A phenylalanine on a loop, with an arginine beside it and a histidine close by, marks this site on the target, a DarT domain-containing protein from Bacillales. More arginines and lysines surround it. The starting design is a 78-residue minibinder that meets the site with two helices, the loop between them and an acidic N-terminal stretch.

Target sequence: MKTAVIAAITKAKGRKSLYHFTRASNLSAIAHLDALLSSTRIDPDFEGERRLMARSVSYDDFSITINAHLKIVDSMIDAATTQEQFRACLDRHVFFWPTLRDCQKMVDTYARREQDEKFAVLEFDAQSLLLEHYAAVKLSKYDSGSSPRFPAHCSYKKSPDMFLPLEHFNTVISSLVPVKASEIREVLVEDQVMDVSKHLRAVYLDNREQLPDCWQCLMKPLADLKVTNAR

Starting design: MDEDYDYYDEYDKKKDKILLKVLDEILKEFKLDKLSEEDYHFIEDRLDYLFYNDDDFDDEEKLEKLLKVVRKYFKKKR

Predicted starting complex, target first:
């Protein structure tokens, strides 16, 4: 039952929101479309092709910048899956962090690596977003877009099978998928997230100039994302 | 190993040196061949926390702090 599954994964105080990391320059497109689009929807001819650097793509008269694919070493990919197949799977989804800690870690990494670039975080009400997109939602217990630095020390492999459809939470038991809410590290929505403004709680950024007018009352500084306690 | 990663600077090098040392020591101490995703994530998360929040500690101090926390974690799991 949809409401019972959603309640189970949003019960904890720190799991009431879903966070989406994006470039501040993308906000105008997101607001106009009222949608978050997967990389495949933005740039379908390049699905699964490795992006070595961020790419700016023209979409509906907007310039949207898509992040590079981080390298995932071959030894971390399940033998039945190719790198291109795994990247294509990732490219077909919109990604969210269910915890503030992991989102802040991504912000800090990109701020260090791309010091001249400006970033934003969109905070969504988890329950309403998950309910509207229920059939398209998948759960991951892994950091799907990267690999551990020392894969020889790890007993797990990545594949599309690591992404658990939301409807199967607590009914599918496997070492590859989350079996309890605390194991969920990423939430994925296939293809796109519609009705963004309906679910949006806050927009974290430092440059008000890049904030769409319709979201002016939702602005918060990026510093508010800072995690001061262990999770 | 480290030449295969797209974004690799001195910050990443320092973290990797500490991480590898902790991984090797923990695997040896607790007689493990490999770590589960949960255990590996615990170690990485605590390392990231030290680098994010503790600019005042040198690398040796960060290593010692991480080992202390990780040993406590594995002793509780038995």
């Amino acid at each position: 039952m949809k409401t019972a599954v959603i309640a189970a994964i949003t019960k904890a105080k720190g799991r009431k929101s879903l966070y989406h990391f994006t470039r501040a320059s993308n906000l105008s497109a997101i607001a106009h479309l009222d949608a978050l689009l997967s990389s495949t929807r933005i740039d379908p001819d390049f699905e699964g092709e490795r992006r070595l650097m961020a790419r700016s793509v023209s979409y509906d008269d907007f310039s949207i910048t898509i992040n590079a694919h981080l390298k995932i070493v071959d030894s971390m990919i399940d033998a039945a899956t190719t790198q291109e197949q795994f990247r294509a799977c990732l490219d077909r989804h919109v990604f969210f962090w269910p915890t503030l800690r992991d989102c802040q870690k991504m912000v800090d990494t990109y701020a260090r690596r791309e010091q001249d670039e400006k970033f934003a975080v969109l905070e969504f009400d988890a329950q309403s977003l998950l309910l509207e997109h229920y059939a398209a939602v998948k759960l991951s217990k892994y950091d799907s877009g990267s690999s551990p630095r020392f894969p020889a020390h790890c007993s797990y492999k990545k594949s599309p099978d690591m992404f658990l459809p939301l409807e199967h939470f607590n009914t599918v038991i496997s070492s590859l998928v989350p079996v309890k809410a605390s194991e969920i590290r990423e939430v994925l929505v296939e293809d796109q997230v519609m009705d963004v403004s309906k679910h949006l709680r806050a927009v974290y950024l430092d440059n008000r100039e890049q904030l769409p007018d319709c979201w002016q009352c939702l602005m918060k500084p990026l510093a508010d994302l800072k995690v001061t306690n262990a999770r | 190993m480290d030449e295969d990663y797209d974004y690799y600077d001195e910050y990443d090098k320092k973290k990797d040196k500490i991480l590898l040392k902790v991984l090797d020591e923990i695997l040896k101490e607790f007689k493990l061949d490999k770590l589960s995703e949960e255990d590996y994530h615990f170690i990485e998360d605590r390392l990231d926390y030290l680098f994010y929040n503790d600019d005042d500690f040198d690398d040796e101090e960060k290593l010692e702090k991480l080992l202390k926390v990780v040993r406590k974690y594995f002793k509780k799991k038995r």

All structures and effects on binding here are computed, not measured, and may be mistaken. Each variant is made from the best design so far and compared with it. Residues belong to the binder unless marked as the target's.

## Variant 1: M1S

M1, at the binder's N-terminus, has no steady contact with the target. The sequence containing M1S is predicted to bind about as tightly as the starting design, and the change is not kept. Serine finds no partner either, which probably explains the indifference.

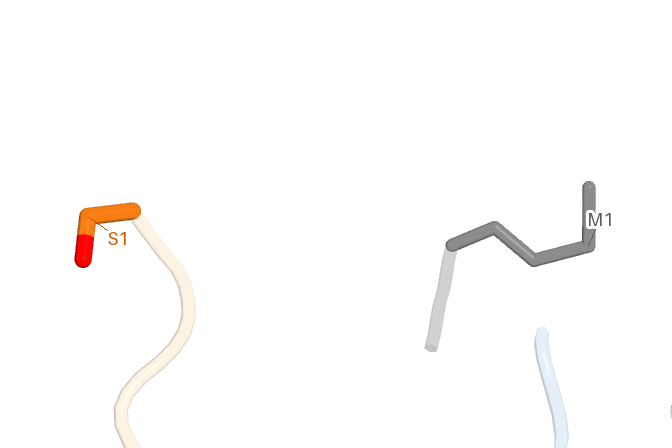
M1S, with the old binder laid onto the new pose, the old side chain gray and the new one orange; target residues, blue in close-ups, are too distant to be drawn. Here and below, any dashes link polar atoms that lie close in one sampled model; the text counts only contacts that most of the models share.

## Variant 2: L35E, E37Y, H41Y

L35, in the connecting loop, hydrogen-bonds through its backbone to target H153 and S155. In helix 2, E37 rests against target Y142 and Y156, and H41 hydrogen-bonds to target R185. When L35E, E37Y and H41Y are introduced, predicted binding weakens, and they are dropped. The variant cannot be placed reliably, so no contact explains the loss.

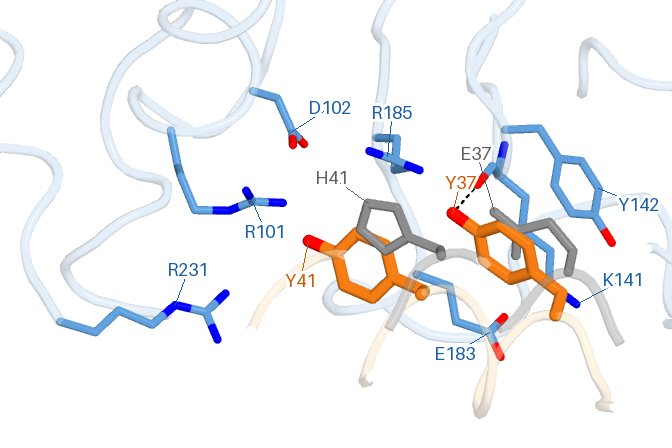
E37Y and H41Y, with target residues including K141, Y142 and R185.

## Variant 3: Y8F

Y8, in the N-terminal loop, lies against target R149. The model suggests that Y8F leaves affinity about where it was, so tyrosine stays. Its hydroxyl may be dispensable, though the new pose is uncertain.

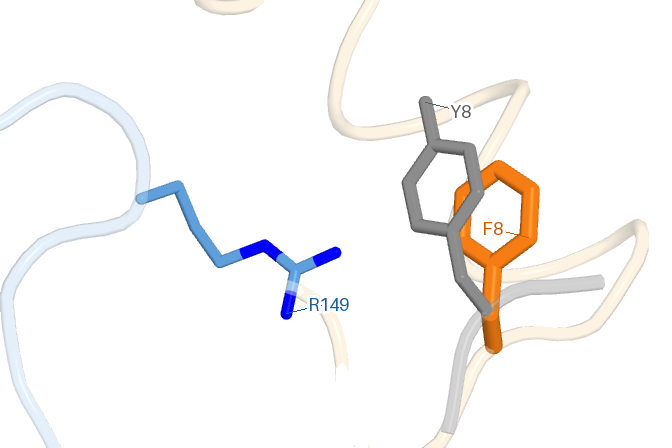
Y8F beside target R149.

## Variant 4: L20F, L35Y, Y40D

L20 in helix 1 touches target F150, and L35 pairs with the target's backbone. Y40 in helix 2 sits against target P148 and C154 and hydrogen-bonds to the backbone of target R149 and F150. When L20F, L35Y and Y40D are modeled, the complex is destabilized, and none is kept. No dependable pose emerges. Losing the Y40 ring is a plausible cause, but the changes cannot be separated.

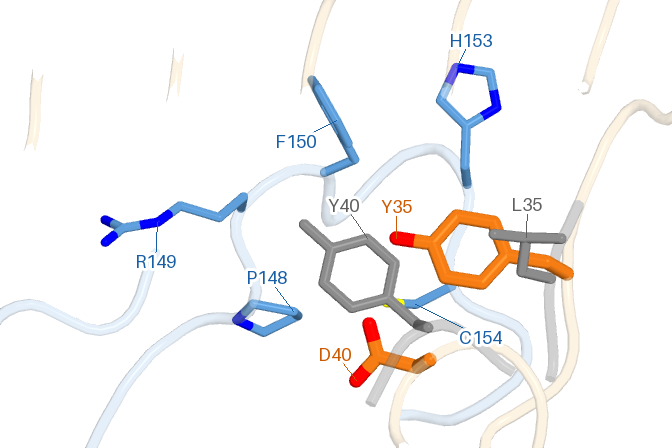
L35Y and Y40D with target P148, R149, F150, H153 and C154.

## Variant 5: Y5W

Y5, in the N-terminal loop, makes no lasting target contact at this stage. Relative to the best design so far, Y5W hardly alters the predicted association and is set aside. Tryptophan does reach target S147 and R149, but that contact apparently adds little.

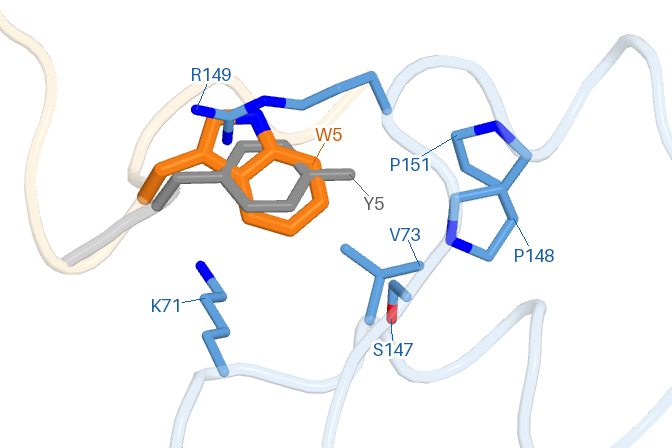
Y5W, with target residues including K71, S147 and R149.

## Variant 6: Y5L

The same unengaged tyrosine becomes leucine. The sequence containing Y5L is expected to bind with essentially unchanged tightness, so the starting design stands. Leucine has no steady contact, and together with Y5W this suggests that little depends on this side chain here.

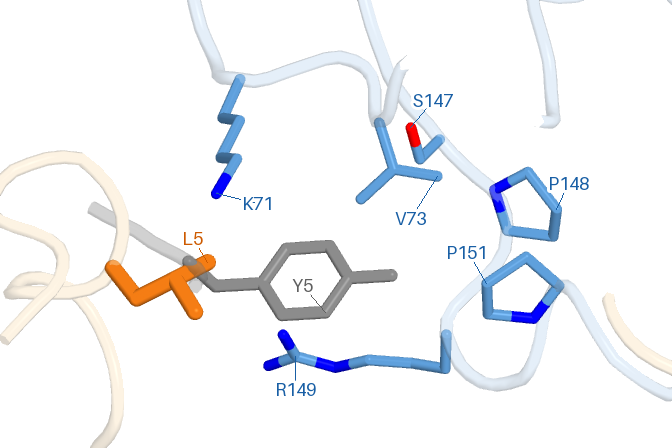
Y5L, with target residues including S147, P148 and R149.

## Variant 7: L35F

L35 holds target H153 and S155 through backbone hydrogen bonds. When L35F is introduced, predicted binding improves, making this the best design so far. The backbone bonds persist, and the new ring lies against target H153. L19 also gains contact with target R149, while D16 stops packing against it. The likely benefit is aromatic packing added to an intact backbone pairing.

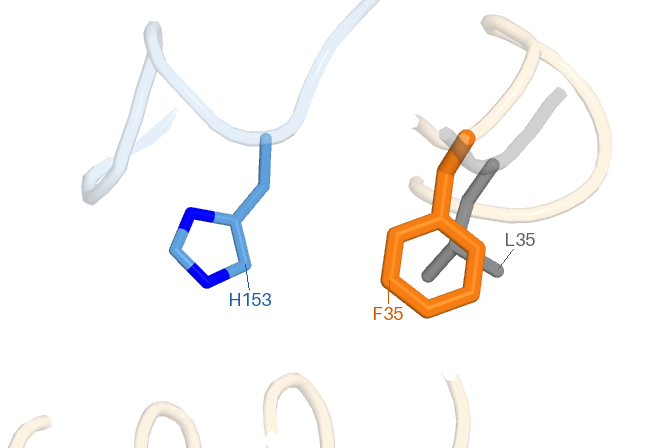
L35F beside target H153.

## Variant 8: Y5I, F35P, D48E

Y5 only grazes target R149, F35 engages target H153 and S155, and D48 in helix 2 forms a salt bridge with target K105. The model suggests that Y5I, F35P and D48E leave affinity far lower than before, and they are discarded. The pose is unresolved. Proline is a reasonable suspect, lacking both an aromatic ring and a backbone NH, but it is not tested alone.

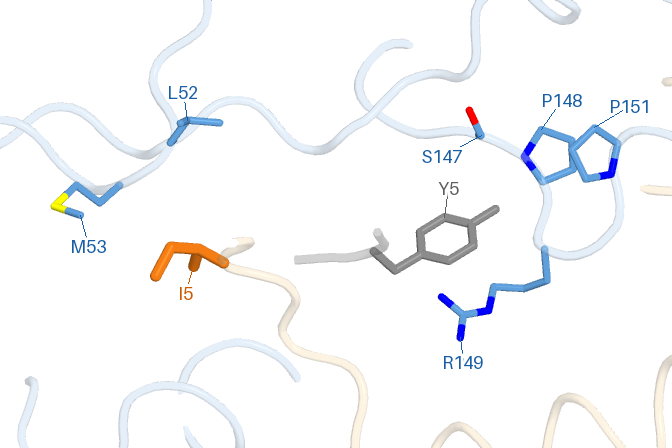
Y5I, with the variant laid onto the earlier design's pose, near target L52, S147 and R149.

## Variant 9: Y11E

Y11, in helix 1, leans on target R112. When Y11E is modeled, the complex is greatly stabilized, and the change joins L35F. E11 itself has no steady contact in this structure, although K15 now touches target R149 and E37 gains a salt bridge to target R185. Extra negative charge probably suits this basic surface, but the local contacts do not explain so large a gain.

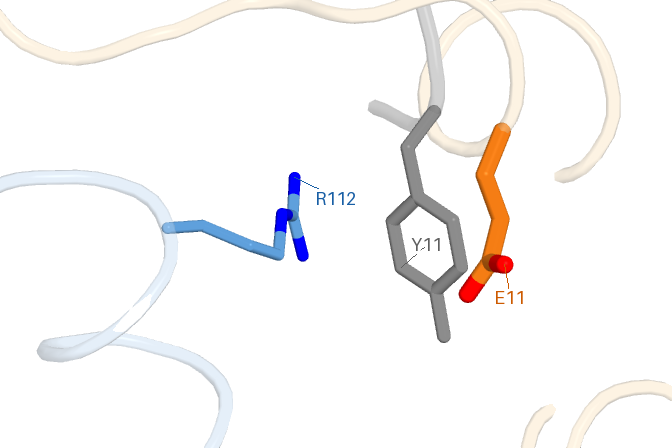
Y11E beside target R112.

## Variant 10: Y49F

Y49, in helix 2, rests on target R101. Relative to the best design so far, Y49F makes no appreciable difference to the computed association and is not adopted. Phenylalanine keeps that contact and also meets target N229, suggesting that the hydroxyl matters little here.

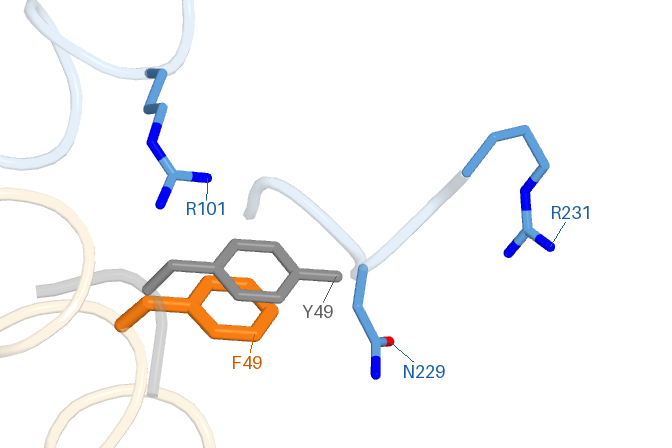
Y49F with target R101, N229 and R231.

## Variant 11: D9W, L27A, Y40Q

D9, just before helix 1, forms a salt bridge with target R112. L27 in helix 1 touches target H153, and Y40 grips the loop around target F150. The sequence containing D9W, L27A and Y40Q is predicted to bind far more loosely and is dropped. There is no trustworthy pose to inspect. The lost charge, the lost leucine packing and the lost ring could each contribute.

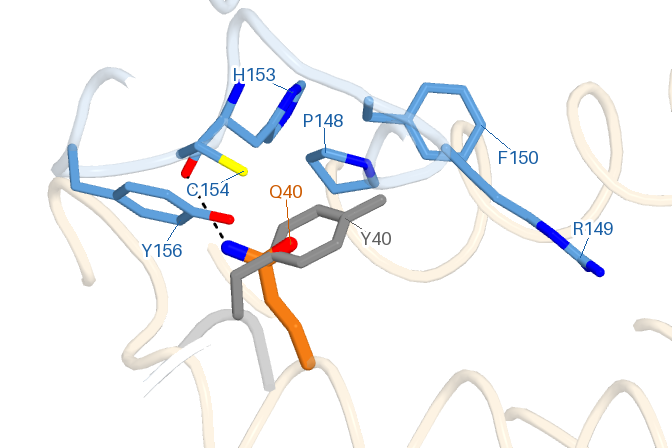
Y40Q, with target residues including P148, R149, F150 and C154.

## Variant 12: E37L

E37 lies against target Y142 and Y156 and now pairs with target R185. When E37L is introduced, predicted binding is sharply weakened, so glutamate stays. Leucine still touches the tyrosines but cannot form the salt bridge. H41 also stops packing against target R185, and D45 loses its bridge to target R101. Gains elsewhere, including a bridge from E11 to target R112, do not compensate. Leaving target R185 without an acidic partner may be the main cost.

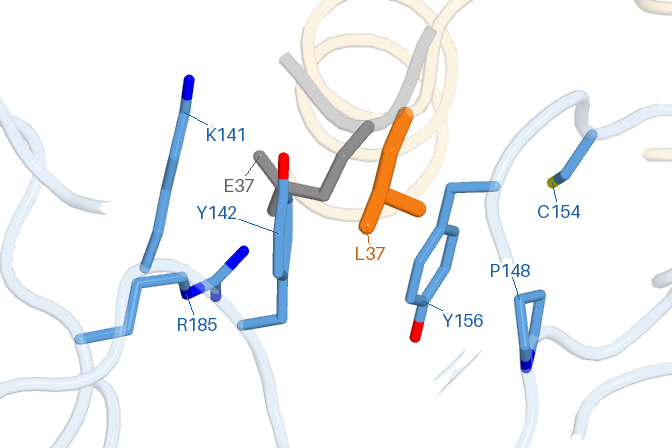
E37L, with target residues including Y142, Y156 and R185.

## Variant 13: E37H, H41S, D48E

E37 and H41 both engage target R185, while D48 pairs with target K105. The model suggests that E37H, H41S and D48E leave affinity higher than before, and all are carried forward. H37 lies against target K141, Y142 and Y156, S41 only brushes target R185, and E48 bridges to target R149. D45 switches from target R101 to target R185, which may be why losing E37 is tolerated here but not in E37L. The credit belongs to the combination.

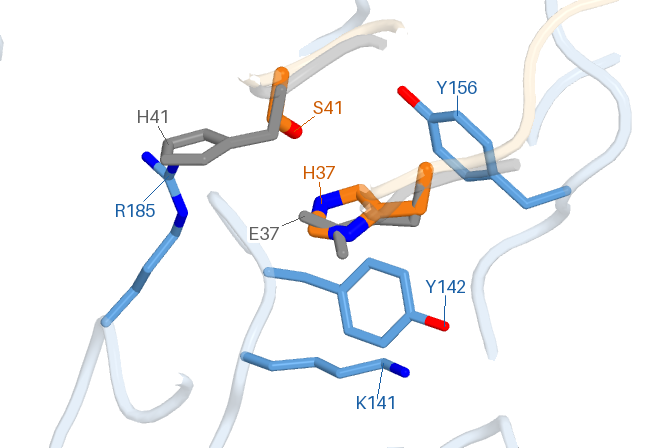
E37H and H41S with target K141, Y142, Y156 and R185.

## Variant 14: D12Y

D12, in helix 1, forms salt bridges with target R112 and R149. When D12Y is modeled, the complex is destabilized, and aspartate is retained. Tyrosine touches the same arginines without balancing their charge, the likely reason for the loss. D9 also loses its bridge to target R112, and E44 its hydrogen bond to the backbone of target R149.

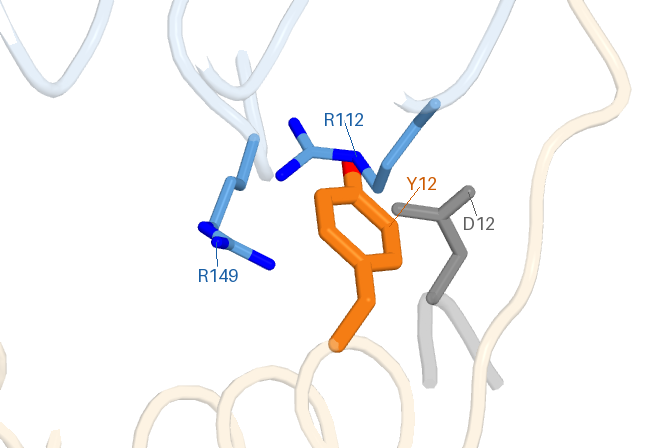
D12Y with target R112 and R149.

## Variant 15: L19I

L19, in helix 1, contacts target R149 and F150. Relative to the best design so far, L19I leaves the predicted association much the same and is not kept. Isoleucine touches only target F150, suggesting that this hydrophobic contact is the more useful part of the job.

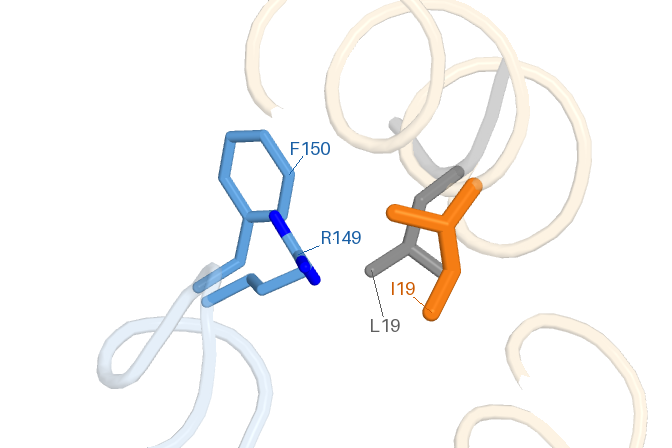
L19I with target R149 and F150.

## Variant 16: Y7D

Y7, in the N-terminal loop, lies along target R112 and R113. The sequence containing Y7D is predicted to bind more loosely, so tyrosine stays. Aspartate scarcely reaches target R113. A broad ring can lie flat against arginine, and a short acid probably cannot replace that packing despite its complementary charge.

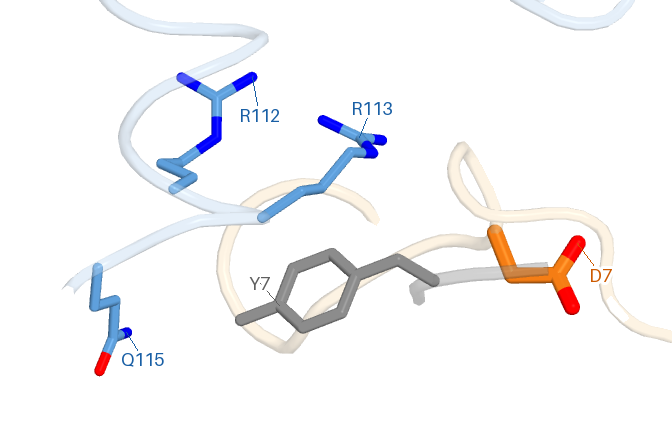
Y7D with target R112, R113 and Q115.

## Variant 17: D16M

D16, in helix 1, forms a salt bridge with target R149 and touches target F150. When D16M is introduced, computed binding weakens, and the change is rejected. Methionine touches both residues but carries no charge. New bridges from D12 to target R113 and from E44 to target R149 apparently fail to offset the lost one, and Y7 also stops packing against target R113.

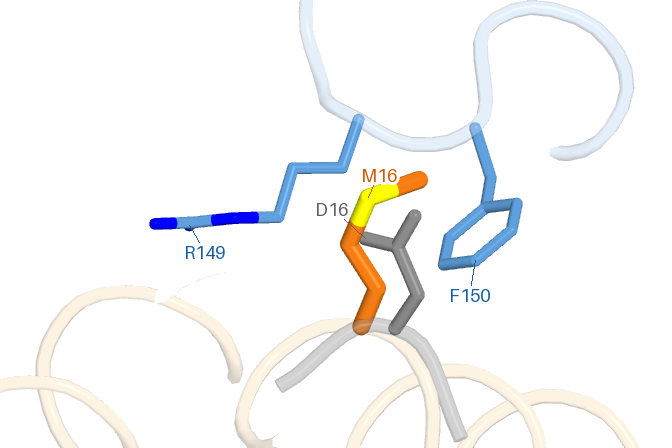
D16M with target R149 and F150.

## The resulting design

The best design overall is variant 13, which carries Y11E, L35F, E37H, H41S and D48E. It is predicted to bind far better than the starting design, and its interface is modeled with confidence.

Final sequence: MDEDYDYYDEEDKKKDKILLKVLDEILKEFKLDKFSHEDYSFIEDRLEYLFYNDDDFDDEEKLEKLLKVVRKYFKKKR

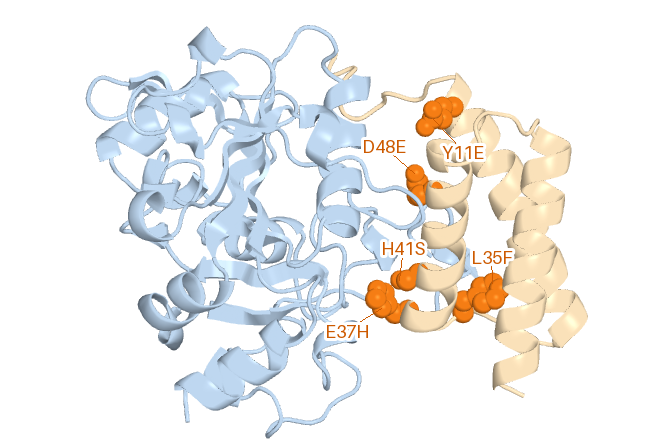
The whole final complex, with the target pale blue, the binder pale orange and the side chains that differ from the start as orange spheres.

## What this target wants

The predictions favor a hydrophobic center with acids around it. L19, L20, L23 and L27 cover target F150 and H153, with isoleucine tolerated at 19. Position 35 favors phenylalanine, with its backbone paired to target H153 and S155. Y40 looks worth preserving and proline at 35 worth avoiding, though both lessons come from combined changes.

Acids are favored at 11, 12 and 16, which in the final model join D9 and E48 in pairing with target R112 or R149. On helix 2, H37, S41 and E48 are favored as a set, with H37 against target Y142 and Y156 and D45 serving target R185. Position 7 prefers tyrosine to aspartate, while the single changes tried at 1, 5, 8 and 49 make little difference.

The predictions argue against trading the salt bridges at 12 or 16 for neutral packing, leaving target R185 without an acidic partner, or assuming that every position near an arginine should be acidic.